Minibinder swaps against an MmcQ/YjbR family protein

The target is an MmcQ/YjbR family DNA-binding protein from Actinomycetota, possibly a single domain of it.

Target sequence: MRLPEVTEGTFYGTAALKVRGKGFCRMWSEREYNRDDVHDSEVLVVFCEPEAKESLLDSYPEVLFSTPHYEGYGAMLIRLGEVDLEDLAEWLEDSYRRRAPAALLRRLDR

Starting binder, 65 residues: MKTVKEVVEDIYEELKKEGEIPSKEELFEAVSKVLKEFGLPNSPVGEILYRILVDLVVRMVRRNQ

Predicted structure:
Amino acid sequence: MRLPEVTEGTFYGTAALKVRGKGFCRMWSEREYNRDDVHDSEVLVVFCEPEAKESLLDSYPEVLFSTPHYEGYGAMLIRLGEVDLEDLAEWLEDSYRRRAPAALLRRLDR
Amino acid sequence: MKTVKEVVEDIYEELKKEGEIPSKEELFEAVSKVLKEFGLPNSPVGEILYRILVDLVVRMVRRNQ
């Protein structure tokens, strides 16, 4: 079953996926790589529980990171070259569920 | 457990058996097969993973030309 109401933003340039107009993940583009001086992997941005961010970063230091640009946000950065498929799926679902309206989540869960 | 990189590399190597430049249909089928084998198309995020894997495979094809 596909996640309902997912639309693409500018996937080829600034790859962002949205649910009901709210972004829930985003691929970095040249601008972000240069802004934060990270060049060792393709990077995906997801939302997370702000209170859990530091614990997640500590638990997955080779995979998850943050930069000063994201300080204070409930967002974390995923090194796509290091993440396993099941962890990525879990973190994407969590991000989607943080951004999706409750009505959609109820339809997903029945 | 395979990393996303390892999955992308496996798909890329399989596509190379069909020729140097895969068709869109070959690419989409290869990604779909991997997601089915891992059971992830039954996940709410299957479409998202599909799109990400396709993008990463395309990038790998471009890098090796």

The site spanned the target's helical L85, L88, A89, L92 and E93, strand residues E8, L17, F24 and L44, and loops around L3, E42 and L80 to D84. All structures and binding outcomes here were computed, and none was measured. Each mutant was made from, and compared with, the template, meaning the best design so far. Residues belong to the binder unless labelled as the target's.

R51N+R59W replaced two helix 3 arginines, which formed salt bridges with target E8 and E42 respectively. The modelled interface deteriorated sharply. No reliable pose emerged, perhaps because both charge pairs vanished together.

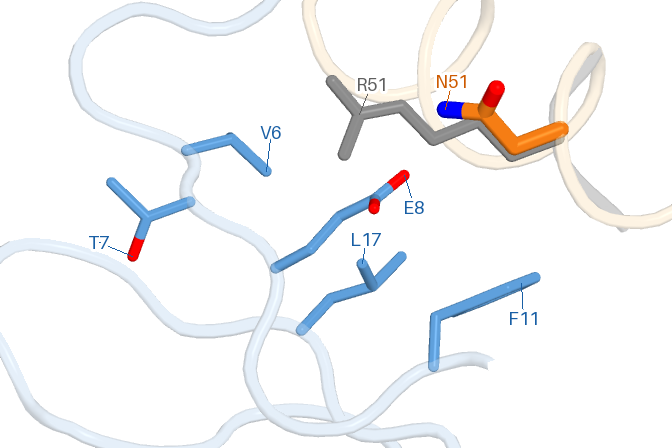
R51N overlaid on the earlier pose near target E8, F11 and L17, with the old side chain gray, the new one orange and target residues blue. Each close-up shows one of several predicted models, with close polar atoms joined by dashes; the discussion ignores those that don't recur across predictions.

V4Y+I48F+L49Y put aromatics at three aliphatic positions. V4 in helix 1 lay against target V83, L85 and L88; in helix 3, I48 touched target L3, V6, L17, F24 and L92, and L49 touched target L85, L88, A89 and L92. The modelled interaction got much weaker. The binder's placement was uncertain, and the rings may have crowded one another or the target.

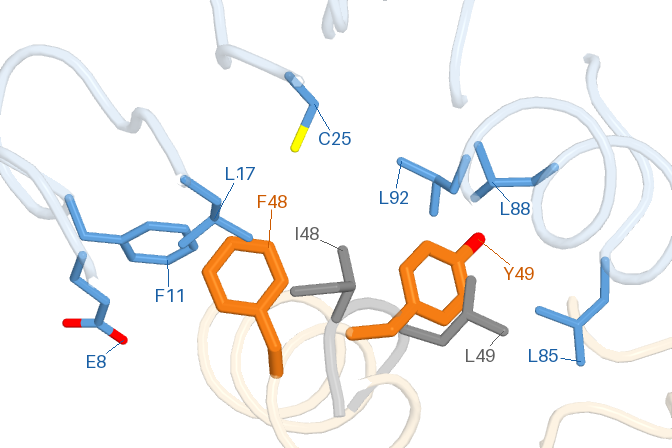
I48F+L49Y overlaid on the earlier pose, with target L17, L85, L88 and L92.

N42V+L49Y paired the same tyrosine with a swap at loop residue N42, which only grazed target M1. This was expected to hurt badly. Again the prediction settled on no pose, casting suspicion on the shared tyrosine.

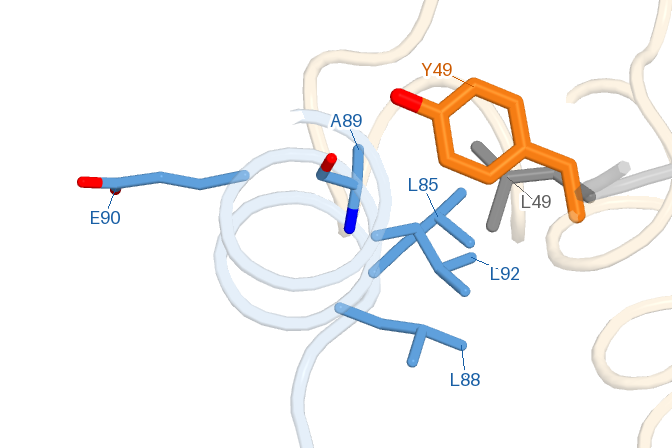
L49Y overlaid on the earlier pose beside target L85, L88, A89 and L92.

V7T+R51Y changed a helix 1 valine that brushed target L85 and the arginine paired with target E8. The modelled interface was about as good as before, and the template stayed. T7 rested on target L85 and Y51 on target E8, F11 and L17, so added packing may have offset the lost salt bridge.

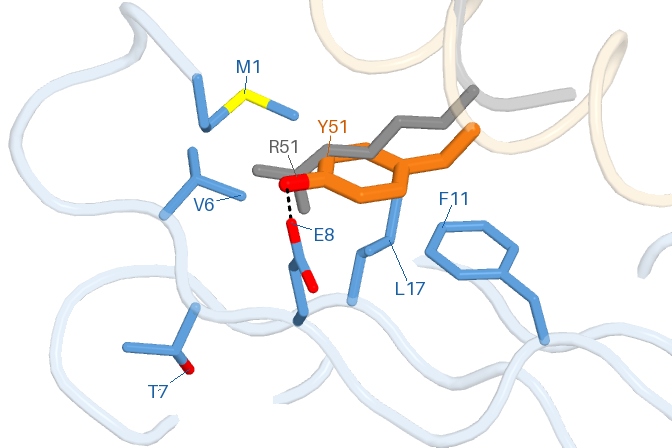
R51Y with target E8, F11 and L17.

L49Y+R51H altered the leucine facing the target's helix, along with target E8's partner. The modelled interaction became far weaker. Y49 kept the leucine's contacts and hydrogen-bonded to the backbone of target L85, while H51 hydrogen-bonded to target E8 and touched target L17. These contacts did not explain the drop.

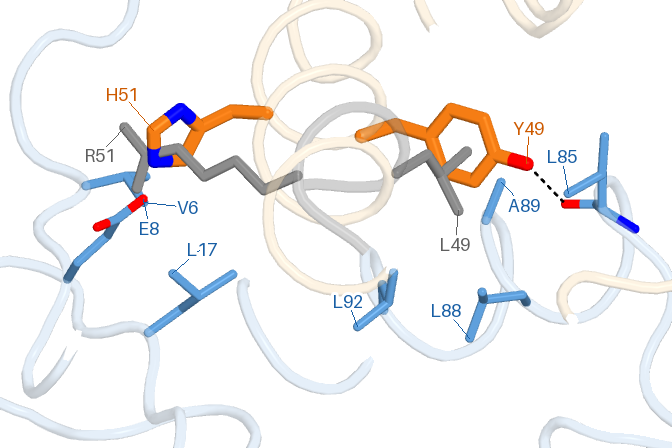
L49Y+R51H with target E8, L17, L85, L88 and L92.

P41V+P44N replaced two loop prolines. P41 skimmed target M1, while P44 touched target L3 and E93 and shared a backbone hydrogen bond with that L3. The modelled interface improved, and this mutant became the template. V41 made no lasting contact; N44 kept the proline's contacts and added a hydrogen bond to target E93. That bond or a freer loop may have helped.

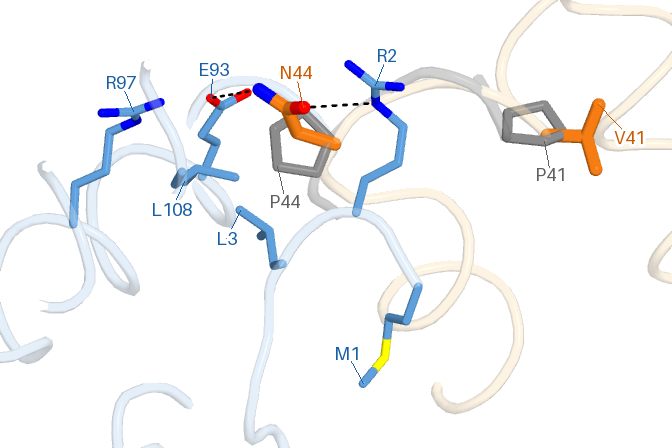
P41V+P44N near target M1, L3 and E93.

L49R+R63M changed L49, now against target L88, A89 and L92, and helix 3's R63, which formed a salt bridge with target E42 in this template. The pair was expected to hurt greatly. No dependable pose was found. Pushing a charge into a nonpolar patch was probably costly, though a salt bridge partner went too.

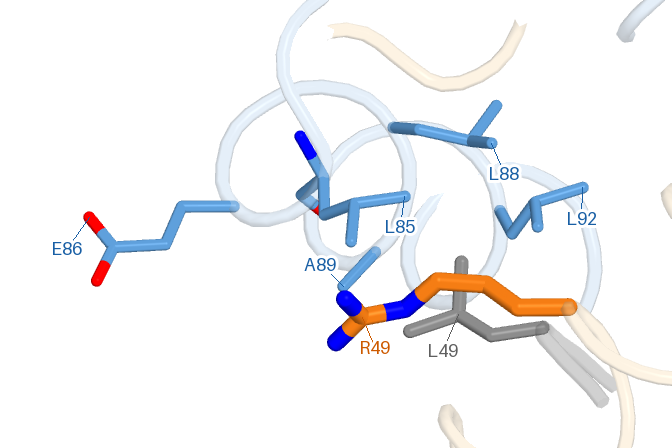
L49R beside target L85, L88, A89 and L92.

In L40V+R62D+R63V, loop residue L40 had leaned on target L85, R62 in helix 3 had grazed target Y12, and R63 had paired with target E42. The modelled interaction got weaker. V40 still reached target L85, but D62 and V63 held no contact. Losing positive charge near target E42 was a plausible cause.

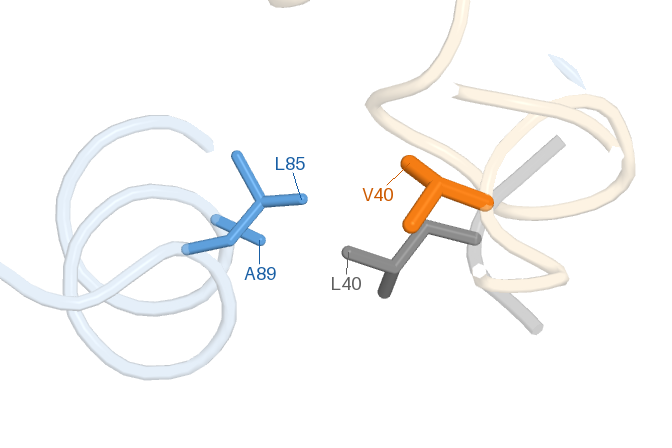
L40V with target L85 and A89.

R51E+R59M swapped the arginines bridging to target E8 and E42. The modelled interface deteriorated. E51 touched target L17 but sat close to the like charge of target E8, and M59 hardly reached target M27 and E42. Repulsion and the missing salt bridges probably both mattered.

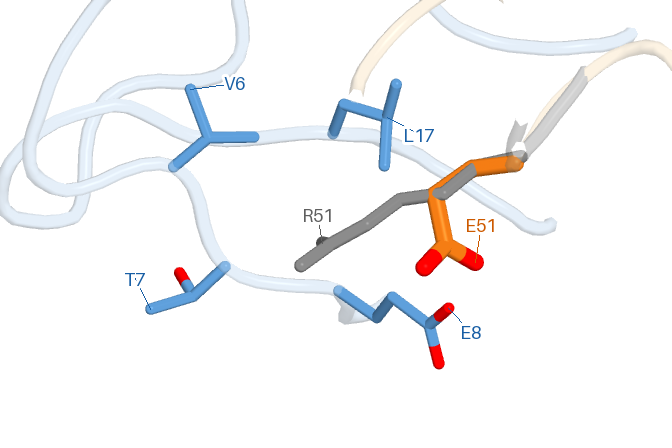
R51E with target E8 and L17.

K5H+E47R changed helix 1's K5, which touched target G81, and helix 3's E47, which had no stable contact in this template. The modelled interaction weakened greatly. H5 stayed on target G81 and R47 met target L3, but N44 lost its hydrogen bonds to target L3 and E93. The arginine may have disturbed that loop.

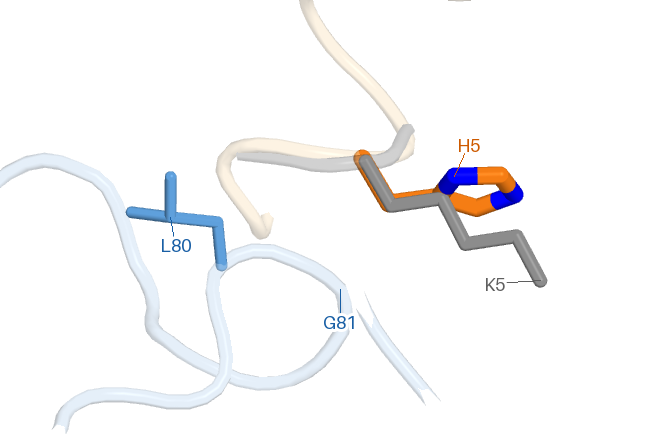
K5H with target L80 and G81.

L49I+R59Q+R62L replaced the residues packing against target L88, A89 and L92, pairing with target E42 and brushing target Y12, respectively. The swaps were expected to hurt considerably. I49 retained only target A89, Q59 scarcely reached target E42, and L62 had no steady partner. K2 also lost its backbone hydrogen bond with target L85. Isoleucine's branching may have fitted poorly, compounding the lost salt bridge.

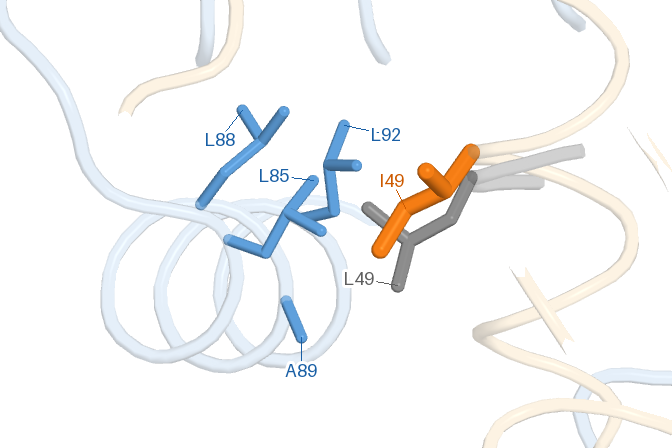
L49I with target L85, L88, A89 and L92.

L53M+R62M involved two peripheral helix 3 residues: L53 had no regular contact, and R62 grazed target Y12. The modelled interface got worse. M53 only brushed target L85, and M62 had no steady partner. K2's backbone bond to target L85 was lost while K5 gained one to target L80, suggesting that the binder's N-terminus had slipped.

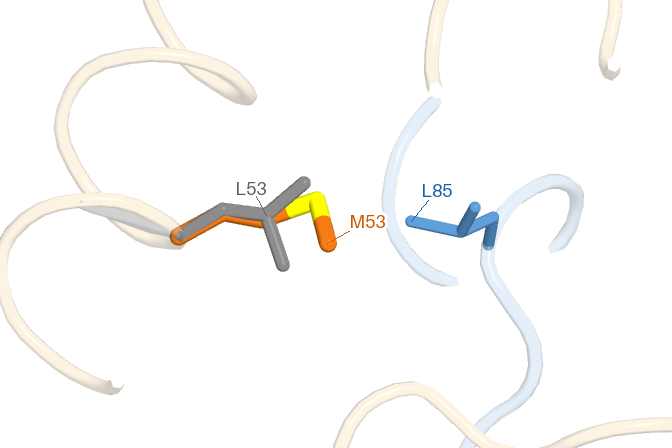
L53M near target L85.

E47R+R62Q likewise changed residues with little contact, apart from R62's light touch on target Y12. The modelled interaction got much weaker. Neither new side chain engaged the target steadily, yet N44 again lost target E93, and its hydrogen bonding to target L3 changed. This echoed the earlier E47R mutant and suggested an indirect effect on the loop.

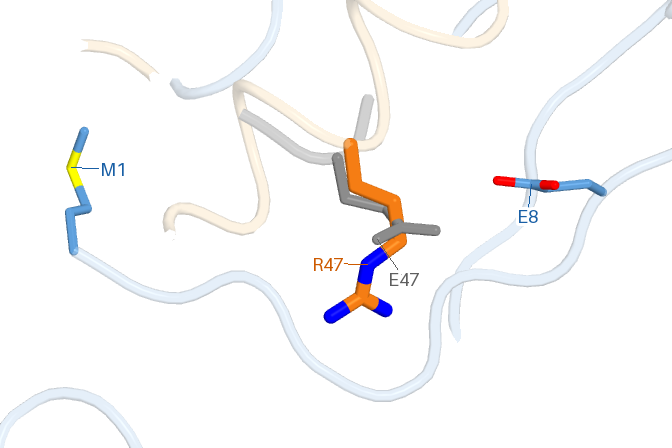
E47R with target M1 and E8.

N44Q+L53I+D55R lengthened the residue bonded to target L3 and E93 and changed two in helix 3, the noncontacting L53 and D55, which skimmed target M27. The modelled interface deteriorated severely. The binder adopted a different pose, with neither Q44 nor I53 in steady contact. R55 touched target L80 and formed a salt bridge with target E42, which apparently could not replace the loop's hold.

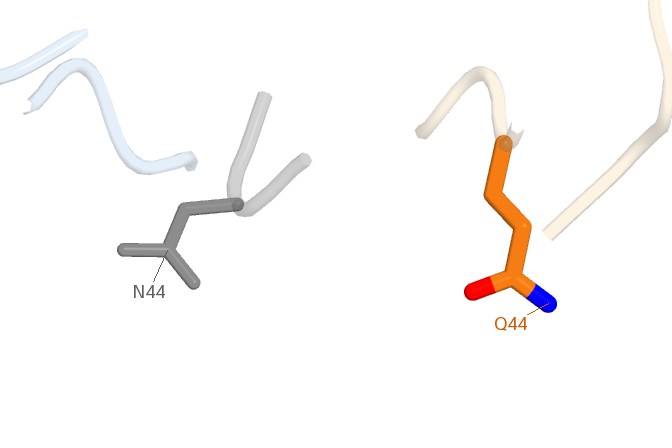
N44Q, with the old binder overlaid on the new pose and no target residue near enough to draw.

M1S+K5R+N44P changed the N-terminal M1, which rested on target D84, and K5, on target G81, and restored proline at the position gripping target L3 and E93. The modelled interaction got stronger, making this the new template. S1 only grazed target D84 and E86, and P44 kept the backbone bond and packing without the hydrogen bond to target E93. R5 hydrogen-bonded to the backbone of target G81 and formed a salt bridge with target E82, a likely contributor although never tested alone.

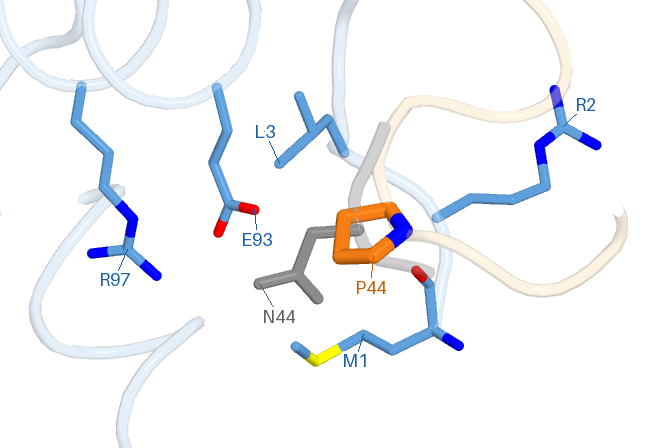
N44P with target L3 and E93.

L40N+N42D+V58A replaced L40, against target L85, N42, brushing target M1, and helix 3's V58, which had no steady contact. This combination was expected to hurt. N40 let go of target L85, while D42 and A58 added nothing. P44 lost target E93 and V45 lost target L3, so removing the nonpolar L40 may have loosened the loop.

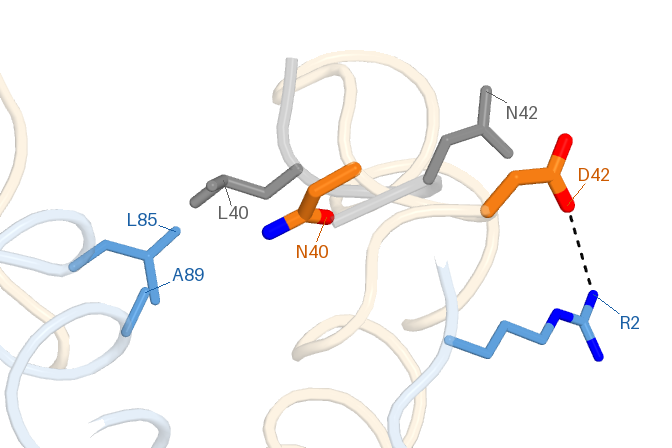
L40N+N42D near target R2, L85 and A89.

K2I+V45A+L49F changed K2, backbone-bonded to target L85, loop residue V45, which touched target L3, A89, L92 and E93, and L49, against target L88, A89 and L92. The modelled interface deteriorated markedly. I2 kept the bond and added packing on target L85, but A45 reached only target A89, and F49 traded target L92 for L85. Poorer coverage of target L92 may have been responsible.

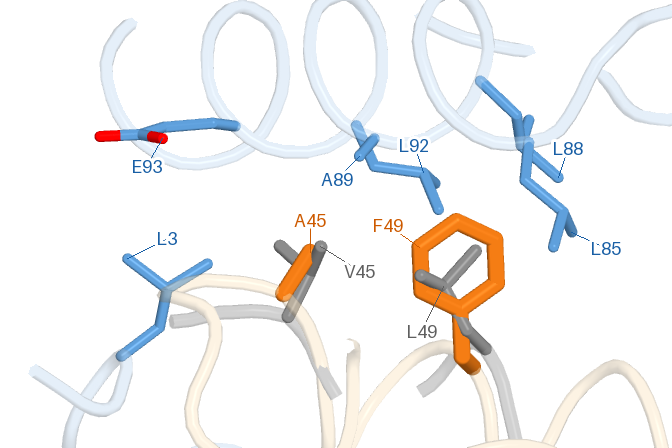
V45A+L49F with target L3, L85, A89 and L92.

The best design overall was the M1S+K5R+N44P mutant, which differed from the start by M1S+K5R+P41V. Its predicted interface was confident and far better than the starting one.

Final binder: SKTVREVVEDIYEELKKEGEIPSKEELFEAVSKVLKEFGLVNSPVGEILYRILVDLVVRMVRRNQ

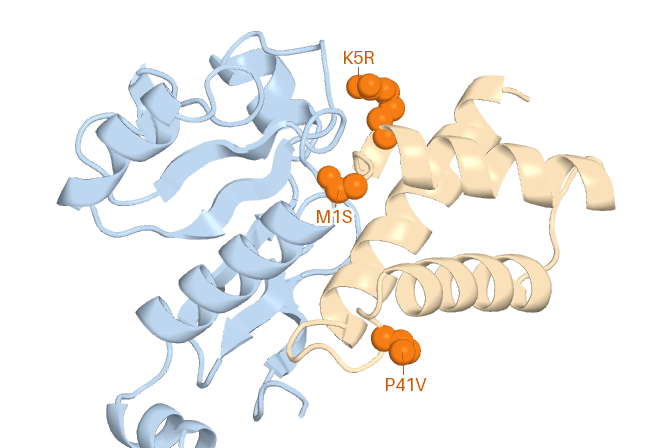
The final complex, with the target pale blue, the binder pale orange and side chains differing from the start as orange spheres.

The predictions favored an aliphatic core of V4, L40, V45, I48, L49 and I52, covering the target's L3, L17, F24, L44 and L85 to L92 helix. Every mutant that replaced L49, whether with an aromatic, arginine or isoleucine, fared far worse, although each carried other swaps. Backbone hydrogen bonds from positions 2, 4 and 44 to target L85, V83 and L3 held the edges, and proline or asparagine both served at 44.

Around that core, the models favored arginines facing acids: R5 at target E82, R51 at target E8, and R59 and R63 at target E42, with tyrosine apparently tolerated at 51. On the evidence of combined swaps, they argued against an acid at 51, arginine at 47, a polar residue at 40, a smaller one at 45, and stripping positive charge from the end of helix 3.